# A minibinder for a capsid decoration protein

The starting design is a 76-residue helical minibinder that lays its first helix across loops and strands of the Marvinvirus capsid decoration protein.

Starting design: SRYYDSYREAIMNLYIYYYNYPEGLDATPEQAAELRRLGLAAIGGSDPPEPNPDSVEGMPPEVRELYEKFVRLEAQ

Target: MTQLEGITPRASFGGTDQRWLGSREGMDTCRTITLDHDAWQGKVVNGRLKGGEAVAFNTSTKKWVPYASGGSNGTNQLAGFLRNDMPFRVGGGDKTAALLTRGRIILKYLPSTVAANATRHANSRFELIDVDAE

The predicted pose of the binder on its target:
Amino acid sequence: MTQLEGITPRASFGGTDQRWLGSREGMDTCRTITLDHDAWQGKVVNGRLKGGEAVAFNTSTKKWVPYASGGSNGTNQLAGFLRNDMPFRVGGGDKTAALLTRGRIILKYLPSTVAANATRHANSRFELIDVDAE
Amino acid sequence: SRYYDSYREAIMNLYIYYYNYPEGLDATPEQAAELRRLGLAAIGGSDPPEPNPDSVEGMPPEVRELYEKFVRLEAQ
């Protein structure tokens, strides 16, 4: 096999990697949010965003962006995680997503690094579990 | 034969896909209305929650055709 596109993981459709979910808490009380296309396009792989990407609310743009511990305008406050893998067409504008806002999260399985001491947004309720520290 | 482990995962993914790319599924108005109702309930919207079936076999027939098309489109 000379390329990997023909092996698009079935995990992206039904057997998704949900090992980052340490509990079922909050899975039926997610929020619908609008993702800022320009802020998210750098995280798109094979036309998709991964479930478990960490999300923050940008108070300046009023749109949801990747969490960044050094962010400004509220983007250093972890608001939640993308509930599902989702298609994301770069160039196709802002996208709607489901946001998980509470529960136990296994940090080592997240697609992007989040520290156990990440600052939480006031409306989020996460126990961030570093299994290597326990 | 299933691409998702649970009914909730299947409906949420189908709804998010449909909401963002409605032209890809050619849903009838009736199918779209039912998908929206089921999707919002699965996500946790304002509609009353419904018990979720254990698997995709419990998918209501109104949206089953859309789900099968969605899975085929996503397999490419």

Along that helix, binder Glu9 pairs with target Arg83, while binder Ile16 and Asn20 rest on the target strand around Thr96. Elsewhere, the binder's opening loop meets target Phe13 and Gly14, its second helix meets target Cys30, and its third reaches target Arg48.

All structures and outcomes here are computed, and none has been confirmed by experiment. Each trial mutates the best binder so far, called the reference.

## Trial 1

How does Glu9Gln with Asn20Asp compare with the starting design?

It probably underperforms. Binder Glu9 forms a salt bridge with target Arg83, and binder Asn20 hydrogen-bonds to the backbone of target Thr96. Glutamine lacks the charge and aspartate lacks the amide donor, so either could be costly. The variant cannot be placed reliably, so these reasons are inferences.

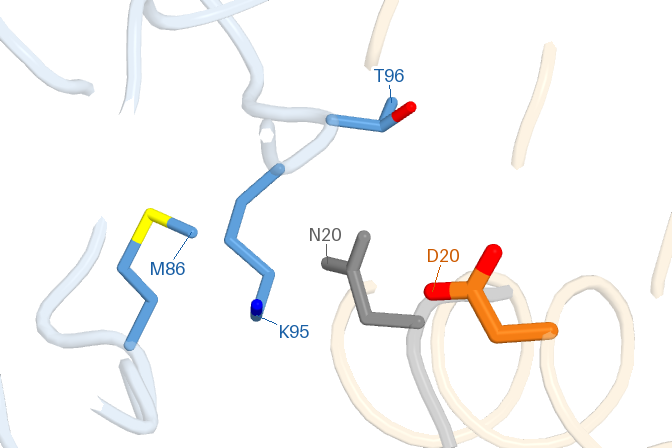
Asn20Asp on the reference pose, with the old side chain gray, the new one orange, and target Met86, Lys95 and Thr96 blue. These views use one predicted model apiece and draw its polar contacts as dashes; some don't hold up in repeat predictions, and the text doesn't count them.

## Trial 2

If Tyr17Phe and Ile43Val were made, would predicted binding suffer?

Yes, it is expected to suffer. Binder Tyr17 rests on target Pro87, while binder Ile43 touches target Cys30 and Ala98 and shares a backbone hydrogen bond with the cysteine. Removing a hydroxyl and shortening a nonpolar side chain may spoil the fit, though the new contacts are uncertain.

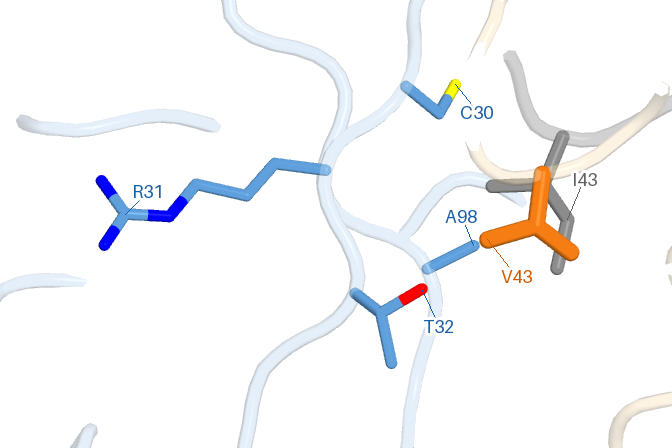
Ile43Val beside target Cys30, Arg31, Thr32 and Ala98.

## Trial 3

Can I make Tyr21Asp and Glu74Trp without losing predicted binding?

No, modelled binding likely drops. Binder Tyr21 lies against target Pro87, Arg89 and Lys95 and hydrogen-bonds to the arginine's backbone. Aspartate probably cannot cover that surface, and tryptophan cannot replace binder Glu74's salt bridge to target Arg48. No dependable placement emerges.

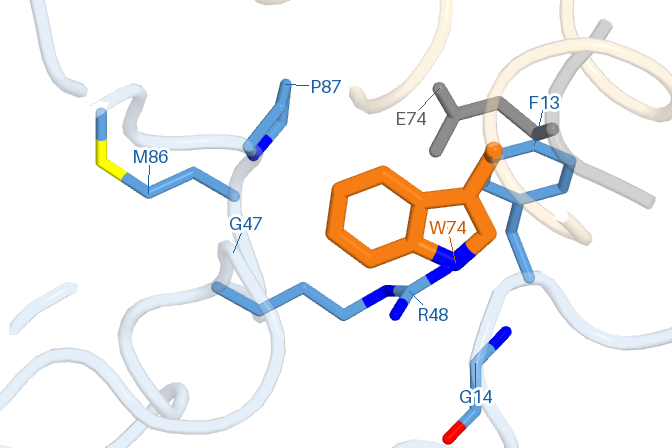
Glu74Trp near target Phe13, Gly14 and Arg48.

## Trial 4

In the model, do Met12Trp and Ile43Met tighten or loosen the complex?

They loosen the modelled complex. Binder Met12 leans on target Arg83, where tryptophan may be too bulky. Flexible methionine may also fit target Cys30 and Ala98 less neatly than branched isoleucine, but the variant's pose is too uncertain to tell.

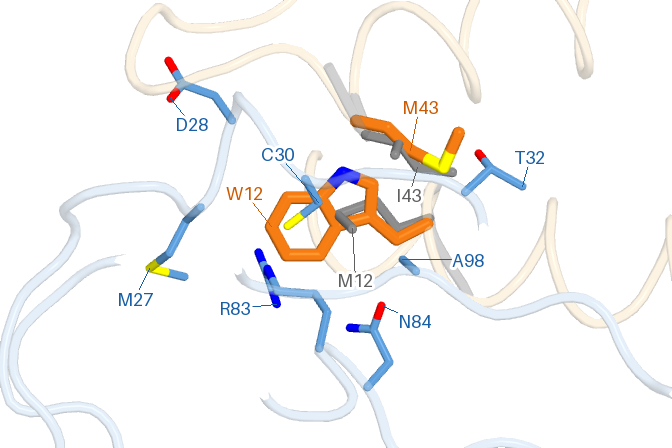
Met12Trp and Ile43Met on the reference pose, near target Cys30, Arg83 and Ala98.

## Trial 5

What verdict describes the predicted effect of Tyr21Leu with Glu74Phe?

Decline. Leucine lacks the ring that spans target Pro87, Arg89 and Lys95, and phenylalanine offers target Arg48 no charge. The pose is unresolved, but nonpolar character alone seems insufficient for this pair of positions.

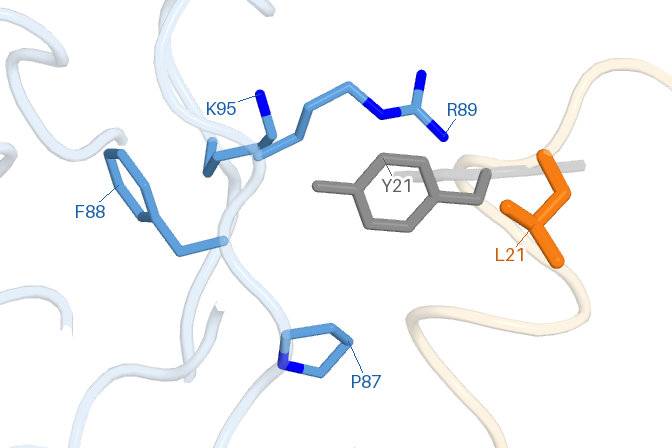
Tyr21Leu on the reference pose, beside target Pro87, Arg89 and Lys95.

## Trial 6

Do Met12Tyr and Glu74Ile improve predicted binding?

No, they make it worse. A ring again replaces the pliable methionine beside target Arg83, and target Arg48 again loses its acidic partner. Either could matter, and there is no trustworthy pose to consult.

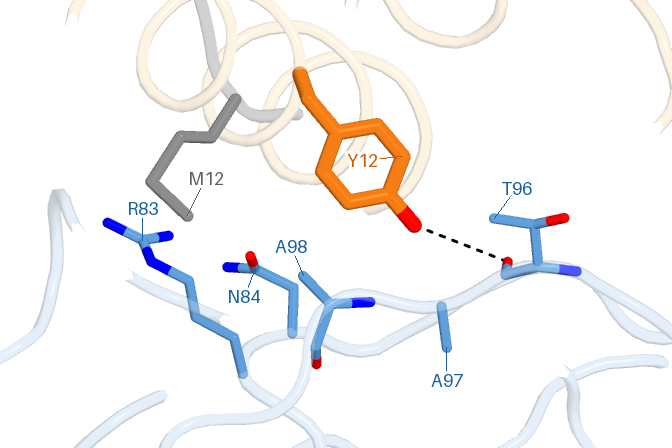
Met12Tyr near target Arg83, Asn84 and Ala98.

## Trial 7

How does Asp5Lys with Gly44Thr compare with the reference?

It probably underperforms. Binder Asp5 has no steady partner, and binder Gly44 only grazes target Asp28, Thr29 and Cys30. With the variant's placement uncertain, contacts do not explain the result.

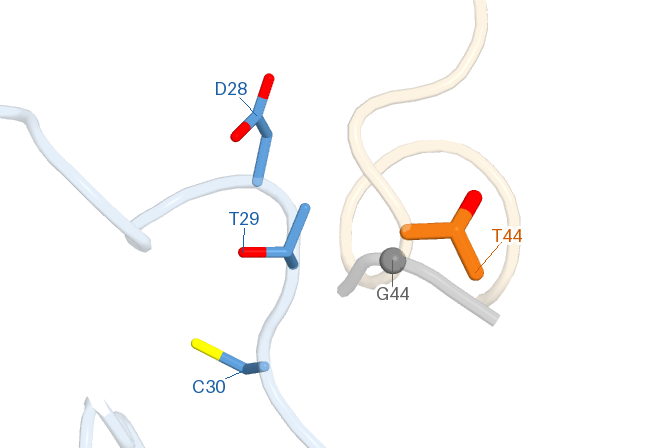
Gly44Thr on the reference pose, beside target Asp28, Thr29 and Cys30.

## Trial 8

If Asn20Tyr and Glu74Ile were made, would modelled binding suffer?

Yes, it is predicted to weaken. Binder Asn20 nestles against target Lys95 and Thr96, and tyrosine is probably too long to reproduce its hydrogen bond to the backbone. Isoleucine also cannot form the salt bridge to target Arg48. Where the new side chains settle is unclear.

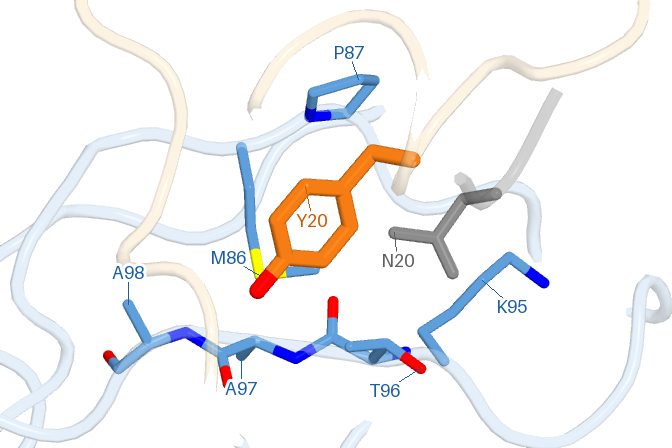
Asn20Tyr on the reference pose, near target Met86, Lys95 and Thr96.

## Trial 9

Can I make Tyr3Trp and Asp5Asn without losing predicted binding?

No, computed binding likely drops. Binder Tyr3 touches target Phe13 and Gly14, while binder Asp5 makes no lasting contact. The larger ring may fit poorly, or the acid, also removed in trial 7, may help indirectly. The pose is too doubtful to decide.

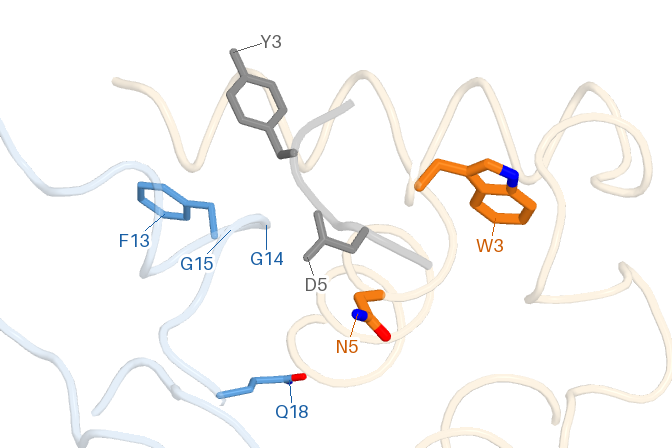
Tyr3Trp and Asp5Asn on the reference pose, near target Phe13, Gly14 and Gln18.

## Trial 10

In the model, do Glu9Trp and Asn20Arg tighten or loosen the complex?

They loosen it. Binder Glu9 pairs with target Arg83 and hydrogen-bonds to target Gln18 and Asn84, a polar network that tryptophan is unlikely to sustain. Arginine may overshoot the backbone of target Thr96 and be repelled by target Lys95, although no reliable pose shows this.

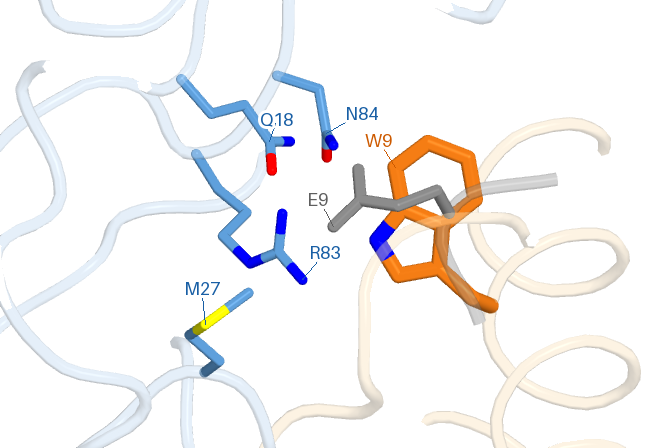
Glu9Trp on the reference pose, among target Gln18, Arg83 and Asn84.

## Trial 11

What is the predicted effect of Arg2Lys with Arg8Ile?

Decline. Binder Arg2 has no regular partner, whereas binder Arg8 lies against target Asp28. Losing a long, positive side chain beside that acid is a plausible cost, but it is not tested alone and the new pose is unsettled.

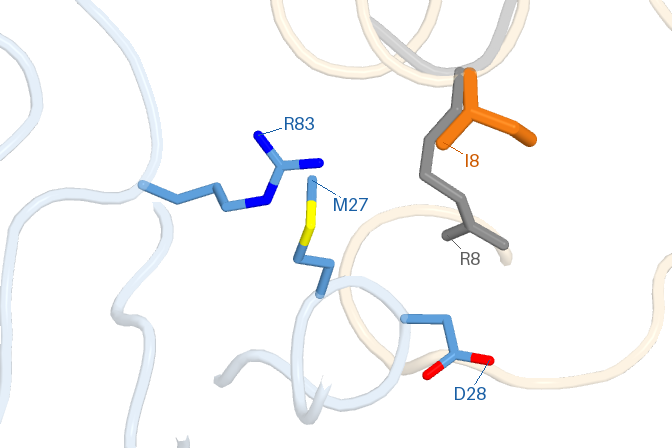
Arg8Ile on the reference pose, near target Met27, Asp28 and Arg83.

## Trial 12

Do Tyr3Ser and Arg8Trp improve modelled binding?

No, they worsen it, and the starting design remains the reference. Serine offers little surface to target Phe13 and Gly14, and tryptophan, like isoleucine before it, removes the positive charge beside target Asp28. Without a clear pose, both explanations are tentative.

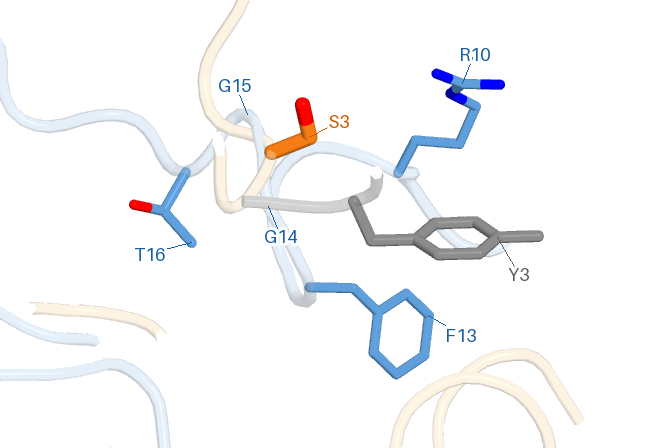
Tyr3Ser on the reference pose, near target Arg10, Phe13 and Gly14.

## Trial 13

How does Gly24Asp with Gly45Glu compare with the reference?

It is predicted to outperform it by a wide margin and becomes the new reference. Neither loop glycine holds the target steadily. Now binder Asp24 forms a salt bridge with target Arg89, and binder Glu45 hydrogen-bonds to the backbone and side chain of target Thr32. Carboxylates suit both an arginine's charge and a threonine's donors, so these loops plausibly become extra anchors, though their shares cannot be separated.

Binder Tyr17 also gains a hydrogen bond to target Arg89. There are apparent costs too: binder Arg2 nears the like charge of target Arg48, binder Tyr3 loses its backbone bond to target Gly14, and binder Ile43 leaves target Ala98.

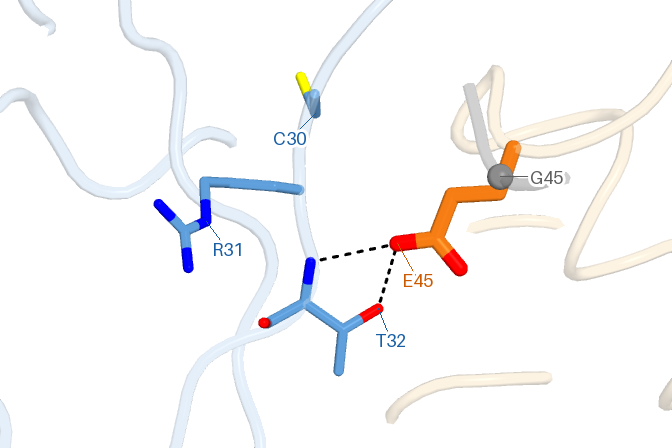
Gly45Glu beside target Cys30, Arg31 and Thr32.

## Trial 14

If Asn13Ser and Tyr17Val were made, would predicted binding suffer?

No, it should hold about steady, and the reference stays. Serine only brushes target Asn84, where asparagine sits snugly. Valine keeps the contact with target Pro87 but loses the hydrogen bond to target Arg89.

A shift in pose may compensate. Binder Glu9, Ile16 and Phe70 gain contacts with target Thr16, Met86 and Phe13 respectively, and binder Arg2 moves clear of target Arg48.

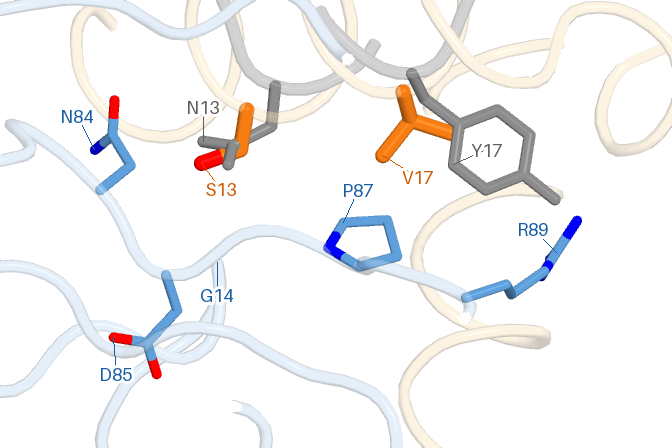
Asn13Ser and Tyr17Val near target Asn84, Pro87 and Arg89.

## Trial 15

Can I make Arg2Leu and Pro48Gly without losing predicted binding?

Yes, it is expected to stay about level, though neither mutation is carried forward. Binder Arg2 hydrogen-bonds to the backbone of target Gly14 and touches target Gly15, but sits near positive target Arg48. Leucine merely skims target Arg10, so lost contacts and relieved repulsion may cancel. Binder position 48 has no steady contact either way.

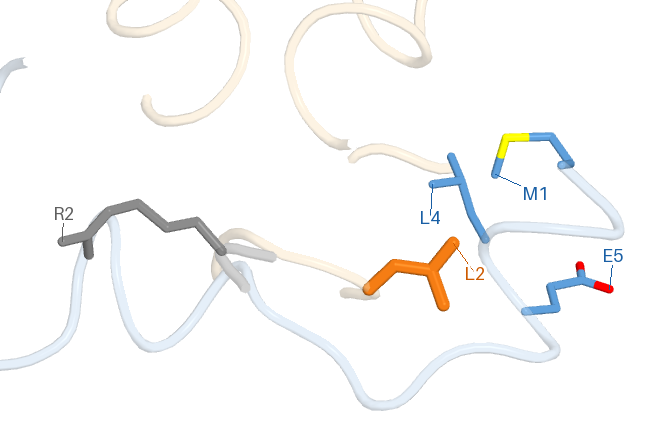
Arg2Leu near target Met1, Leu4 and Glu5, with the old binder laid onto the new pose.

## Trial 16

In the model, do Arg2Leu and Met12Phe tighten or loosen the complex?

They loosen it, so the reference stays. Binder Leu2 gives up arginine's contacts without finding steady replacements. Binder Phe12 keeps methionine's contact with target Arg83 and adds target Asn84 and Ala98. The pose shifts, and binder Asn13 trades close packing for a hydrogen bond with target Asn84.

Since Arg2Leu is tolerated in trial 15, suspicion falls on the ring, although it is never tested alone. Touching more of the target need not mean fitting better.

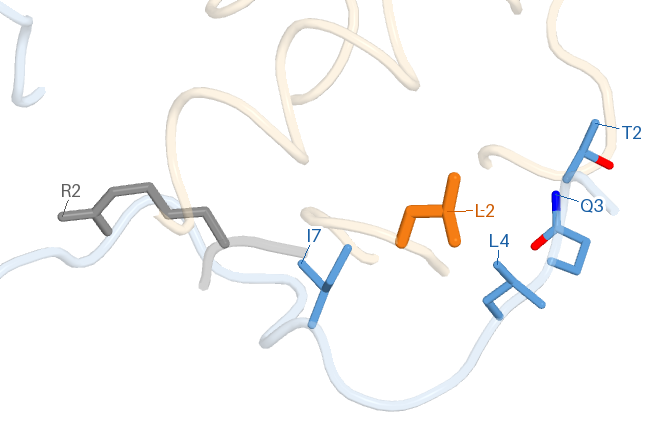
Arg2Leu near target Thr2, Gln3, Leu4 and Ile7, with the old binder laid onto the new pose.

## Trial 17

What verdict describes the predicted effect of Tyr4Phe with Tyr19Gln?

Improvement. This variant becomes the reference. Binder Tyr4 only grazes target Ser12, whereas binder Phe4 settles against target Phe13, perhaps because a ring without a hydroxyl is easier to bury. Binder Gln19 keeps tyrosine's contact with target Thr96, and binder Arg2 no longer sits near target Arg48. Either mutation could contribute.

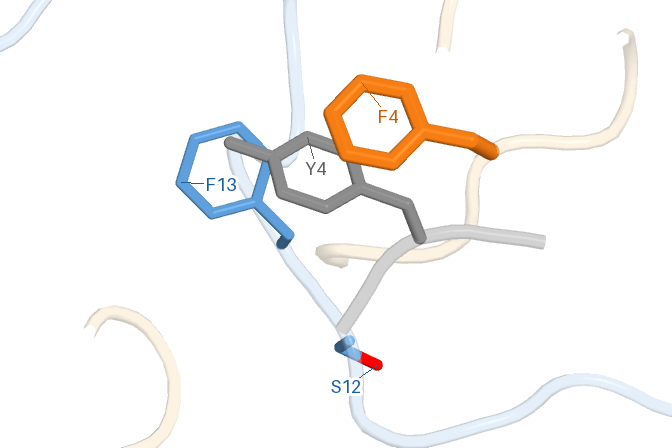
Tyr4Phe beside target Ser12 and Phe13.

## What this target wants from a binder

The best design carries Tyr4Phe, Tyr19Gln, Gly24Asp and Gly45Glu. It ranks far above the start, and its interface is predicted with confidence.

Final design: SRYFDSYREAIMNLYIYYQNYPEDLDATPEQAAELRRLGLAAIGESDPPEPNPDSVEGMPPEVRELYEKFVRLEAQ

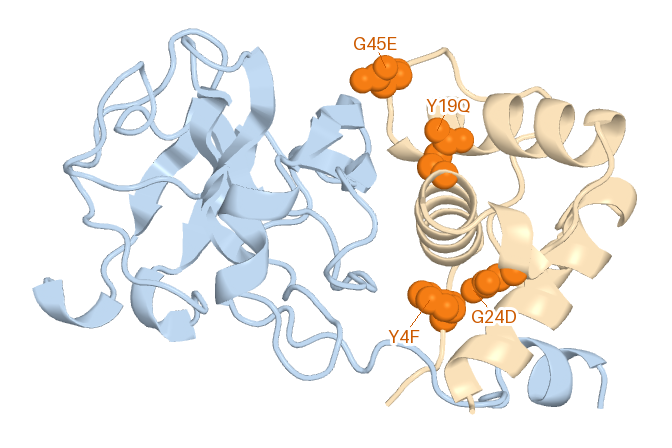
The final complex, with the target pale blue, the binder pale orange, and side chains that differ from the start as orange spheres.

The predictions favor keeping the core on and just after the first helix: an acid at binder position 9 for target Arg83, nonpolar Ile16 and the small amide Asn20 for the target's Thr96 strand, and aromatic Tyr21 for target Pro87, Arg89 and Lys95. Binder Arg8, Ile43 and Glu74 add support at target Asp28, Cys30 and Arg48 respectively.

Around that core, they favor acids at binder positions 24 and 45, facing target Arg89 and Thr32, and phenylalanine at binder position 4 against target Phe13, together with glutamine at 19. Binder positions 2, 13 and 17 appear more forgiving once the loop acids are present.

They disfavor aromatic rings in place of binder Met12, loss of charge at binder positions 8, 9 and 74, and the replacements tried at 3, 5, 20, 21 and 43. Because every trial pairs its mutations, each single-position preference remains an inference.